# Designing a minibinder for the protease Prp

The target is the ribosomal processing cysteine protease Prp from an unclassified Candidatus Arthromitus.

Target sequence: MINVELIYNEDKLFGFKVYGHSGYDVSGRDIVCAAVSSVTQSVIVGLDKVICNKFYLRIDNKKPLIHVDVSNYNEEDMEKAQILLQTFKYTLKELVDEYKDYVKIEMKEDKKDEI

Starting binder: SNTITLDDMKEMGREAFAKDPDSLADFLKVFAKNFGIDPDLSDEEIYAEIDASGYDYIFWVLYRIGRLDALEN

Backbone model:
Amino acid sequence: MINVELIYNEDKLFGFKVYGHSGYDVSGRDIVCAAVSSVTQSVIVGLDKVICNKFYLRIDNKKPLIHVDVSNYNEEDMEKAQILLQTFKYTLKELVDEYKDYVKIEMKEDKKDEI
Amino acid sequence: SNTITLDDMKEMGREAFAKDPDSLADFLKVFAKNFGIDPDLSDEEIYAEIDASGYDYIFWVLYRIGRLDALEN
């Protein structure tokens, strides 16, 4: 199963973590994997090429996991990023509805302001 | 370090696509080296390792971003 964690605080999305494996088909034929990777790549390209390339992106090559975070964006860039991240959320919800055994979404509150 | 940054992803693309910007086979070998898969395996064997290790999603994201960056340079 591909796991998507959407990271939010109040009413704003700050990023996401994507990890796991769909198990729908083999690599190169897995239409679920292809759909999720295409949508995720679209968001990363939008952040990098269209908004501001100074965002957090890390891939852990042993878990494996992709982590994106835009918390360091200024207010103007943050508002632009909401368009991409909200689109990401709703697009992935449709994939979850169609491929329930292969993709899962979970909302995770960012608690960095708590000590 | 076992983490790959956005700059690392772009560098993987520049390495893989230096001679042929459409070579999935060249990217597959660059990916294999960075993810601890024997790059001298056949393409089918490397794909099997990607599937068995759960790298399939990450492979395609890295391929597409790396290729896009290489085409711009």

None of these binders has been made or assayed, so every structure and binding effect here is a prediction.

## 1. Met9Phe + Ile50His

We begin with the binder's Met9, which rests on the target's Leu57 and Ile59, and Ile50, which grazes its Ser27. The mutant comes out far behind the start in the prediction, with no reliable pose. Perhaps a rigid ring fits poorly where flexible methionine sat, though either mutation could be responsible.

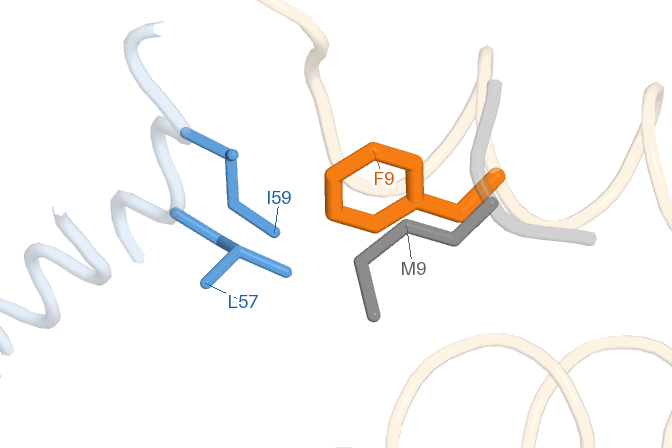
Met9Phe beside the target's Leu57 and Ile59, with the old side chain gray, the new one orange and target residues blue. Throughout, dashed lines are the polar contacts of just the one model drawn; the text follows the consensus of the predictions, so the two can differ.

## 2. Asn2Tyr + Ile58Val

Asn2 pairs backbones with the target's Asn61 and touches its Lys62. Ile58, in the binder's fourth helix, nestles among target residues Ile59, Pro64, Leu65 and Ile66. These mutations are expected to hurt badly, and no convincing complex emerges. Valine, one carbon shorter, may underfill that hydrophobic patch.

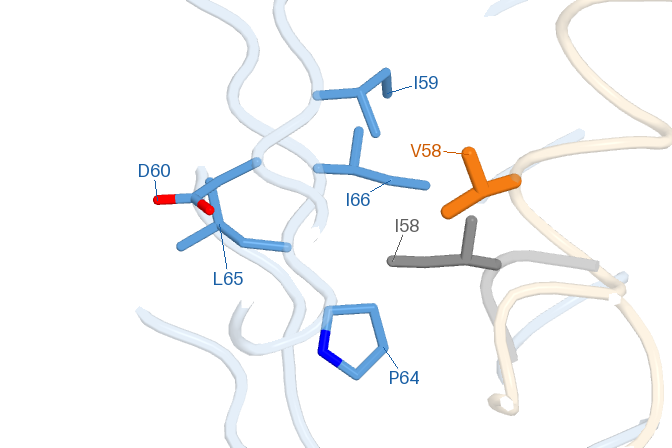
Ile58Val among the target's Ile59, Pro64, Leu65 and Ile66.

## 3. Tyr55Lys + Glu72Arg

Tyr55 lies on the target's Pro64 and hydrogen-bonds to its Asn61 backbone, while Glu72 forms a salt bridge with its Lys49. The pair is predicted to be deleterious. Lys55 keeps both contacts, but Arg72 makes no lasting ones, so the charge reversal is our likelier suspect.

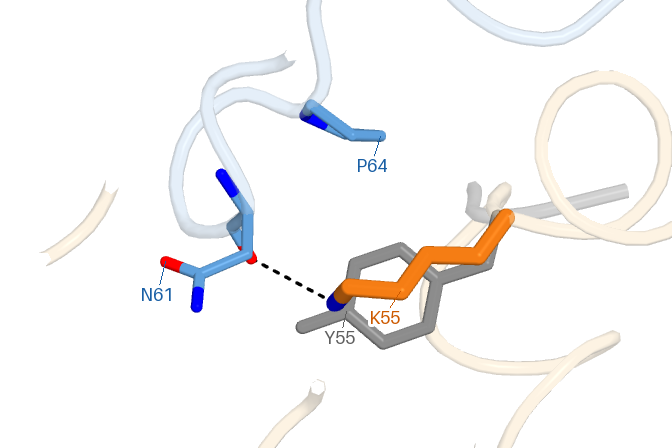
Tyr55Lys with the target's Asn61 and Pro64.

## 4. Ile4Met + Thr5Ser + Leu6Tyr + Asp51Glu

Ile4 pairs backbones with the target's Ile59, Thr5 touches its Arg58, Leu6 its Asp48 and Phe55, and Asp51 its Ser27. In the prediction, this mutant falls behind. Yet those contacts survive, and Tyr6 adds more, including a hydrogen bond to the target's Asp48. The binder's Asp56 trades target Ser27 for His21, but the contacts offer no clear explanation.

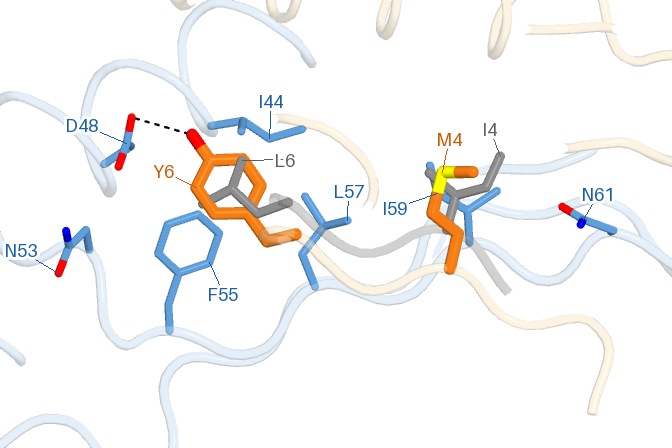
Leu6Tyr + Ile4Met near the target's Ile44, Asp48, Phe55, Leu57 and Ile59.

## 5. Lys10Asp + Phe35Tyr + Asp51Glu + Leu62Tyr

Lys10 forms a salt bridge with the target's Asp48. Phe35, Asp51 and Leu62 touch its Asn61, Ser27 and Ile59, respectively. We get a strongly deleterious prediction and no trustworthy pose. One plausible cause is that Asp10 would repel the acid that lysine attracted.

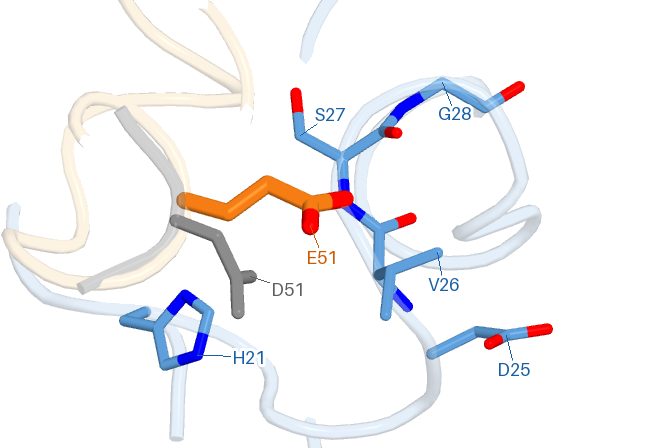
Asp51Glu, overlaid on the earlier pose, near the target's His21, Asp25 and Ser27.

## 6. Leu6Phe + Leu62Glu + Arg64Gly + Glu72Gln

Leu6 sits against the target's Asp48 and Phe55, and Leu62 against its Ile59. Arg64 hydrogen-bonds to its Ser37, and Glu72 pairs with its Lys49. This set is predicted to destabilize the complex severely, leaving the placement uncertain. Putting a charge against isoleucine while giving up a salt bridge could be costly.

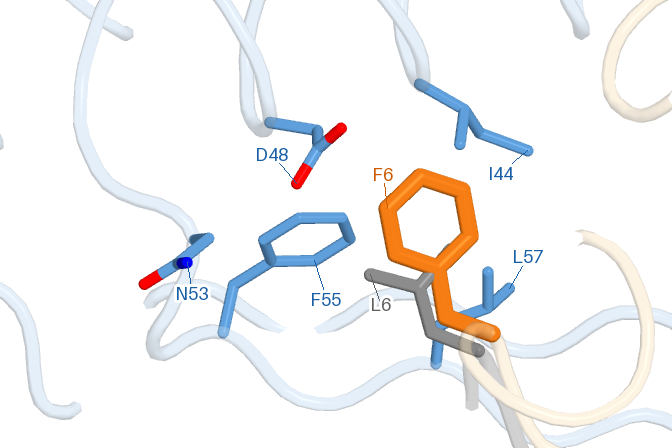
Leu6Phe near the target's Ile44, Asp48, Phe55 and Leu57.

## 7. Asp56Leu + Leu62Met

Asp56 hydrogen-bonds to the target's Ser27 and touches its Cys33, close to its negatively charged Asp30. Leu62, again, meets the target's Ile59. The mutant comes out far behind, with no dependable predicted pose. Both new side chains may be the wrong shape, but we have no contacts to judge by.

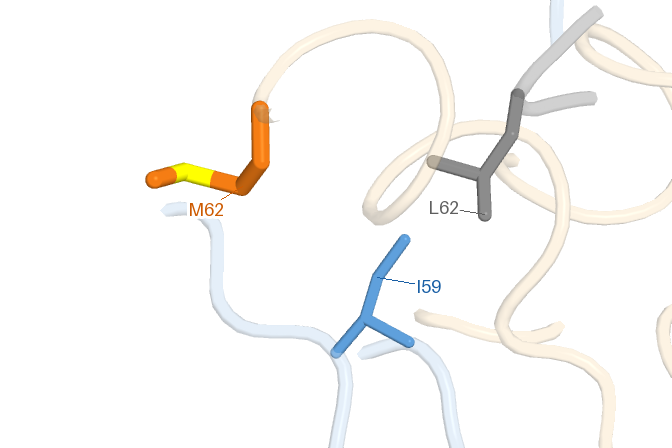
Leu62Met, overlaid on the earlier pose, beside the target's Ile59.

## 8. Asn2Asp + Lys10Val + Asp56Leu + Tyr57Asp

Asn2, Lys10 and Asp56 engage the target's Asn61, Asp48 and Ser27, respectively, and Tyr57 covers its Val18 and Ile66. The four mutations are expected to hurt greatly, and the binder finds no settled position. Replacing a ring with a charge on a hydrophobic surface is probably expensive, as is losing Lys10's salt bridge.

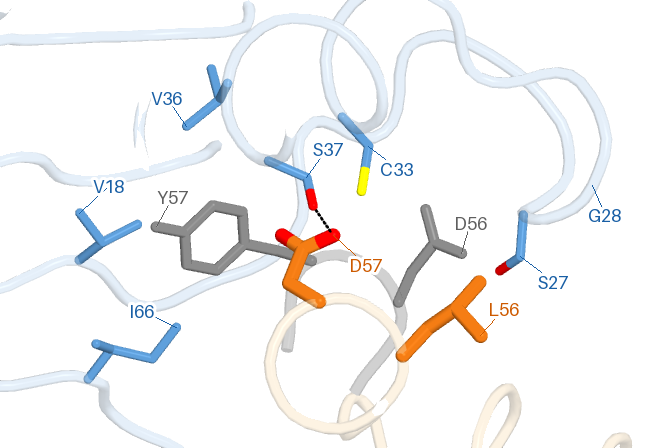
Tyr57Asp + Asp56Leu near the target's Val18, Ser27, Cys33 and Ile66.

## 9. Tyr47Phe + Asp56Gly

Tyr47 only brushes the target's Ser27, while Asp56 bonds to that serine near the target's Asp30. This mutant comes out ahead in the prediction and becomes the running best. Neither new residue touches much, but the binder's Tyr57 gains a backbone hydrogen bond to target Ser37 as Arg64 loses its own bond there. Relieving repulsion with Asp30 may help, although the Leu56 mutants suggest that removing the charge is no guarantee.

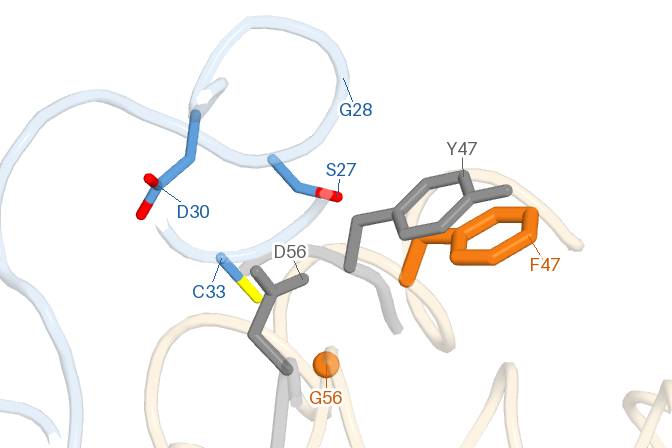
Asp56Gly + Tyr47Phe near the target's Ser27, Asp30 and Cys33.

## 10. Ser1Arg + Thr3Val + Ile4Val + Arg64Gln

In our new running best, Ser1 skims the target's Asn61, Thr3 touches its Arg58, Ile4 pairs with its Ile59, and Arg64 hydrogen-bonds to its Gln41. The combination is predicted to be highly deleterious. Both valines keep their contacts, but Gln64 loses the hydrogen bond, and Tyr57 loses its bond to target Ser37. That may reflect a shift of the fourth helix.

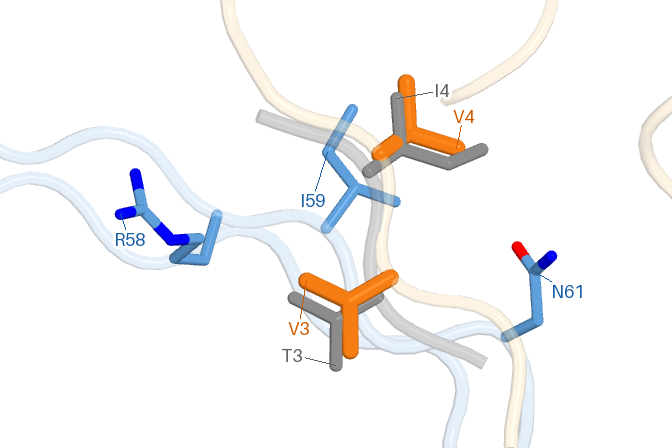
Ile4Val + Thr3Val along the target's Arg58, Ile59 and Asn61.

## 11. Tyr57Trp + Arg64Gly

Tyr57 now lies among the target's Val18, Cys33, Ser37 and Ile66, and Arg64 still bonds to its Gln41. These mutations are predicted to stabilize the complex, so we carry both forward. Trp57 reaches the target's Val36 and hydrogen-bonds to its Gly20 backbone, while Gly64 hardly touches anything. The larger ring probably fills this site better, though we never see that mutation alone.

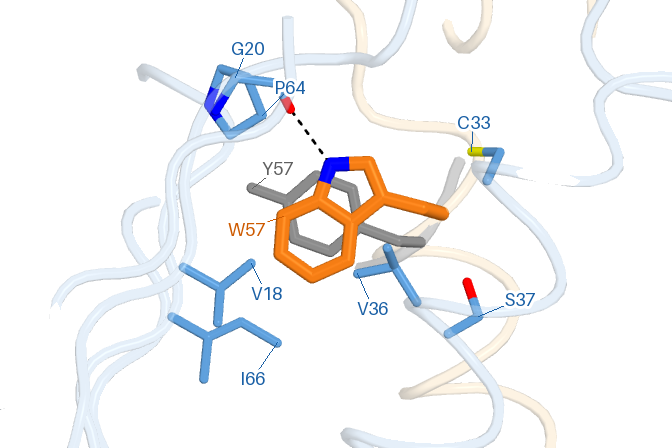
Tyr57Trp among the target's Val18, Gly20, Cys33, Val36, Ser37 and Ile66.

## 12. Asp51Gly + Leu62Phe

Asp51 hydrogen-bonds to the target's Ser27, and Leu62 leans on its Ile59. The prediction puts this mutant far behind the running best. Gly51 gives up the bond. Phe62 still meets the target's Ile59, but the binder's Phe35 no longer does, and Asn2 loses its backbone pairing. The added bulk may displace neighbors.

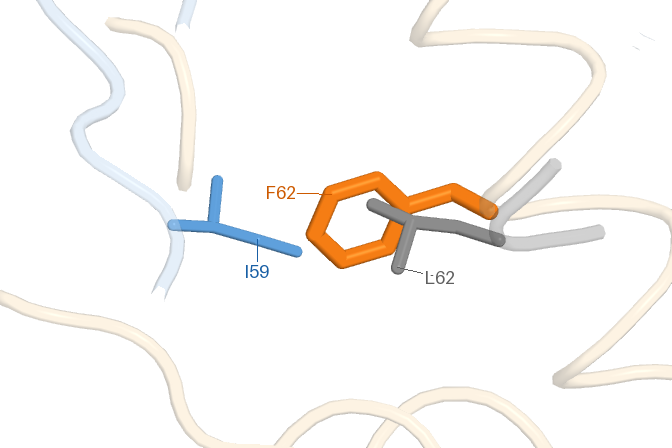
Leu62Phe against the target's Ile59.

## 13. Thr3Leu + Ile4Val

Thr3 and Ile4 run along the target's strand at Arg58 and Ile59. Changing them is expected to hurt substantially. Val4 preserves the backbone pairing, but Leu3 makes only glancing contact, and Tyr55 loses bonds to the target's Asp60 and Lys62 backbones. Val4 has now appeared in two large setbacks, hinting that isoleucine helps position this segment.

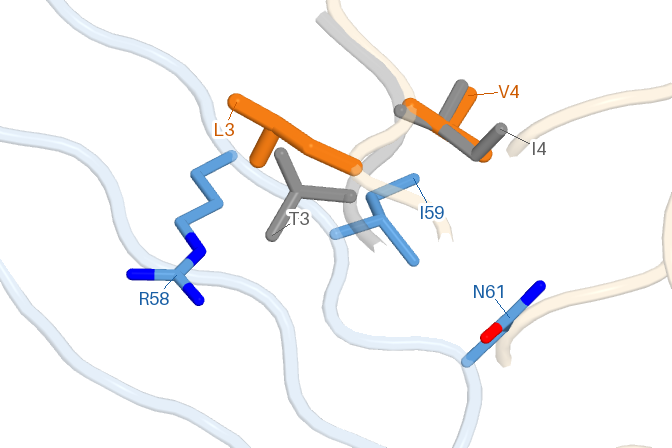
Ile4Val + Thr3Leu beside the target's Arg58, Ile59 and Asn61.

## 14. Asn34His + Ile65Ser

Asn34 lightly touches the target's Asn61, and Ile65 presses against its Gln41 and Ile44. A large destabilization is predicted. His34 gains a backbone hydrogen bond to that asparagine, but Ser65 scarcely reaches the target's helix. A small polar side chain probably leaves this hydrophobic spot uncovered.

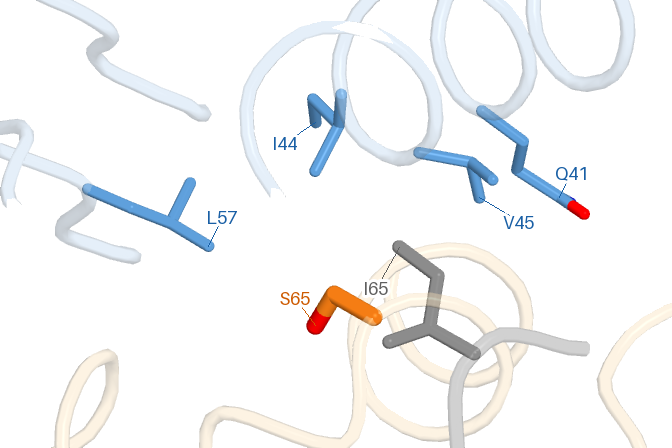
Ile65Ser facing the target's Gln41, Ile44, Val45 and Leu57.

## 15. Asp40Asn + Asp43Pro + Gly56Met + Leu62Val

Asp40 and Asp43 make no persistent target contact, Gly56 grazes the target's Ser27 and Cys33, and Leu62 touches its Ile59. The set is predicted to be beneficial and becomes the running best. Met56 now rests on target Ser27, Val62 eases away from target Ile59, and the other two remain out of contact. Flexible methionine may fit where branched leucine did not, and proline may steady the start of the third helix, but we cannot divide the credit.

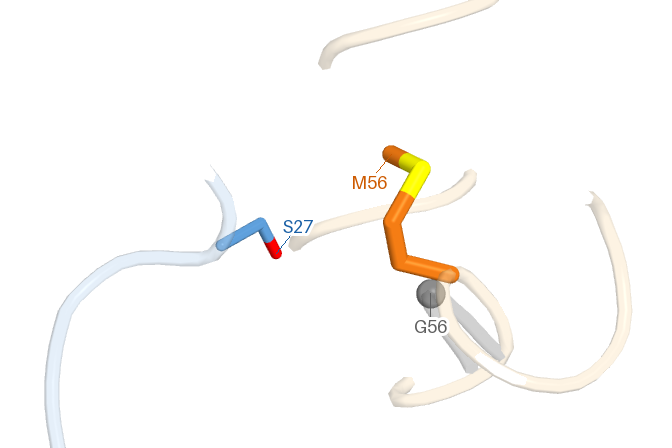
Gly56Met beside the target's Ser27.

## 16. Ser1Ala + Asn2Asp + Lys10His + Ile58Phe

Ser1 and Asn2 hydrogen-bond to the target's Asn61, Lys10 pairs with its Asp48, and Ile58 fills the patch around its Ile59 and Ile66. This mutant comes out far behind in the prediction, without a credible pose. Phenylalanine may overfill a site that valine seemed to underfill, and mostly neutral histidine would weaken the salt bridge.

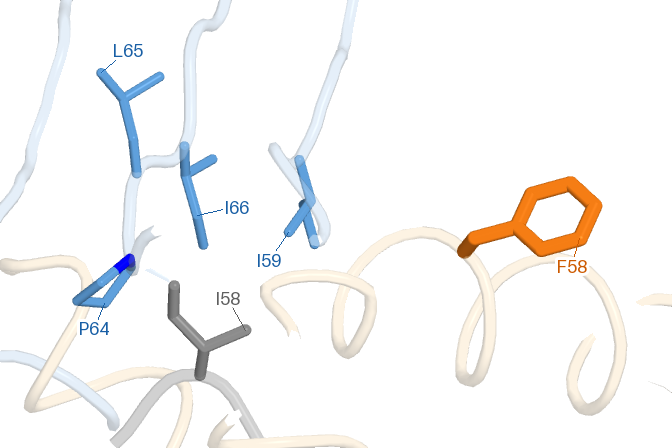
Ile58Phe, overlaid on the earlier pose, among the target's Ile59, Pro64, Leu65 and Ile66.

## What this target wants

The best design overall is mutant 15, carrying Asp40Asn + Asp43Pro + Tyr47Phe + Asp56Met + Tyr57Trp + Leu62Val + Arg64Gly. It comes out far ahead of the start in the prediction, with a confidently modelled interface.

Final binder: SNTITLDDMKEMGREAFAKDPDSLADFLKVFAKNFGIDPNLSPEEIFAEIDASGYMWIFWVVYGIGRLDALEN

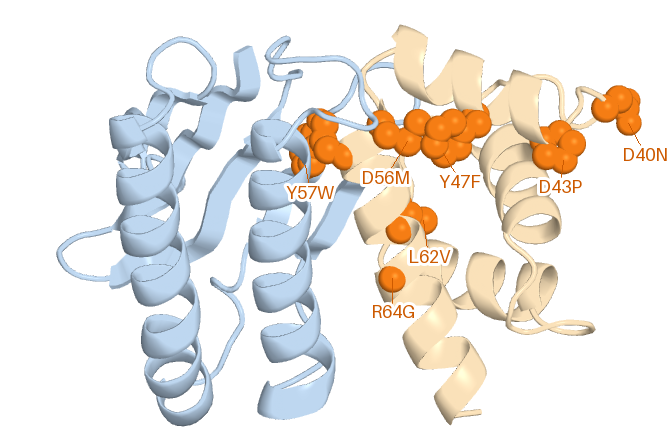
The final complex, with the target pale blue, the binder pale orange and side chains that differ from the start as orange spheres.

Mutations always came in groups, so each preference is an inference. The predictions favor a hydrophobic fourth helix: tryptophan at 57, reaching the target's Val18, Gly20 and Val36; isoleucine at 58, between its Ile59 and Ile66; and isoleucine at 65, on its Ile44. Nearby, they favor an uncharged glycine or methionine at 56 and a compact aliphatic residue at 62, while Arg64 appears dispensable.

They also favor keeping the binder's Asn2 and Ile4 paired with the target's backbone, Leu6 and Met9 on its hydrophobic strand residues, and Tyr55 against its Lys62 to Pro64 loop. Charges should stay complementary, with Lys10 facing target Asp48, and Asp69 and Glu72 facing target Lys49.

What the predictions disfavor is breaking those salt bridges, putting charged or small polar residues on hydrophobic patches, shortening Ile4, and adding rings at binder positions 6, 9, 58 or 62.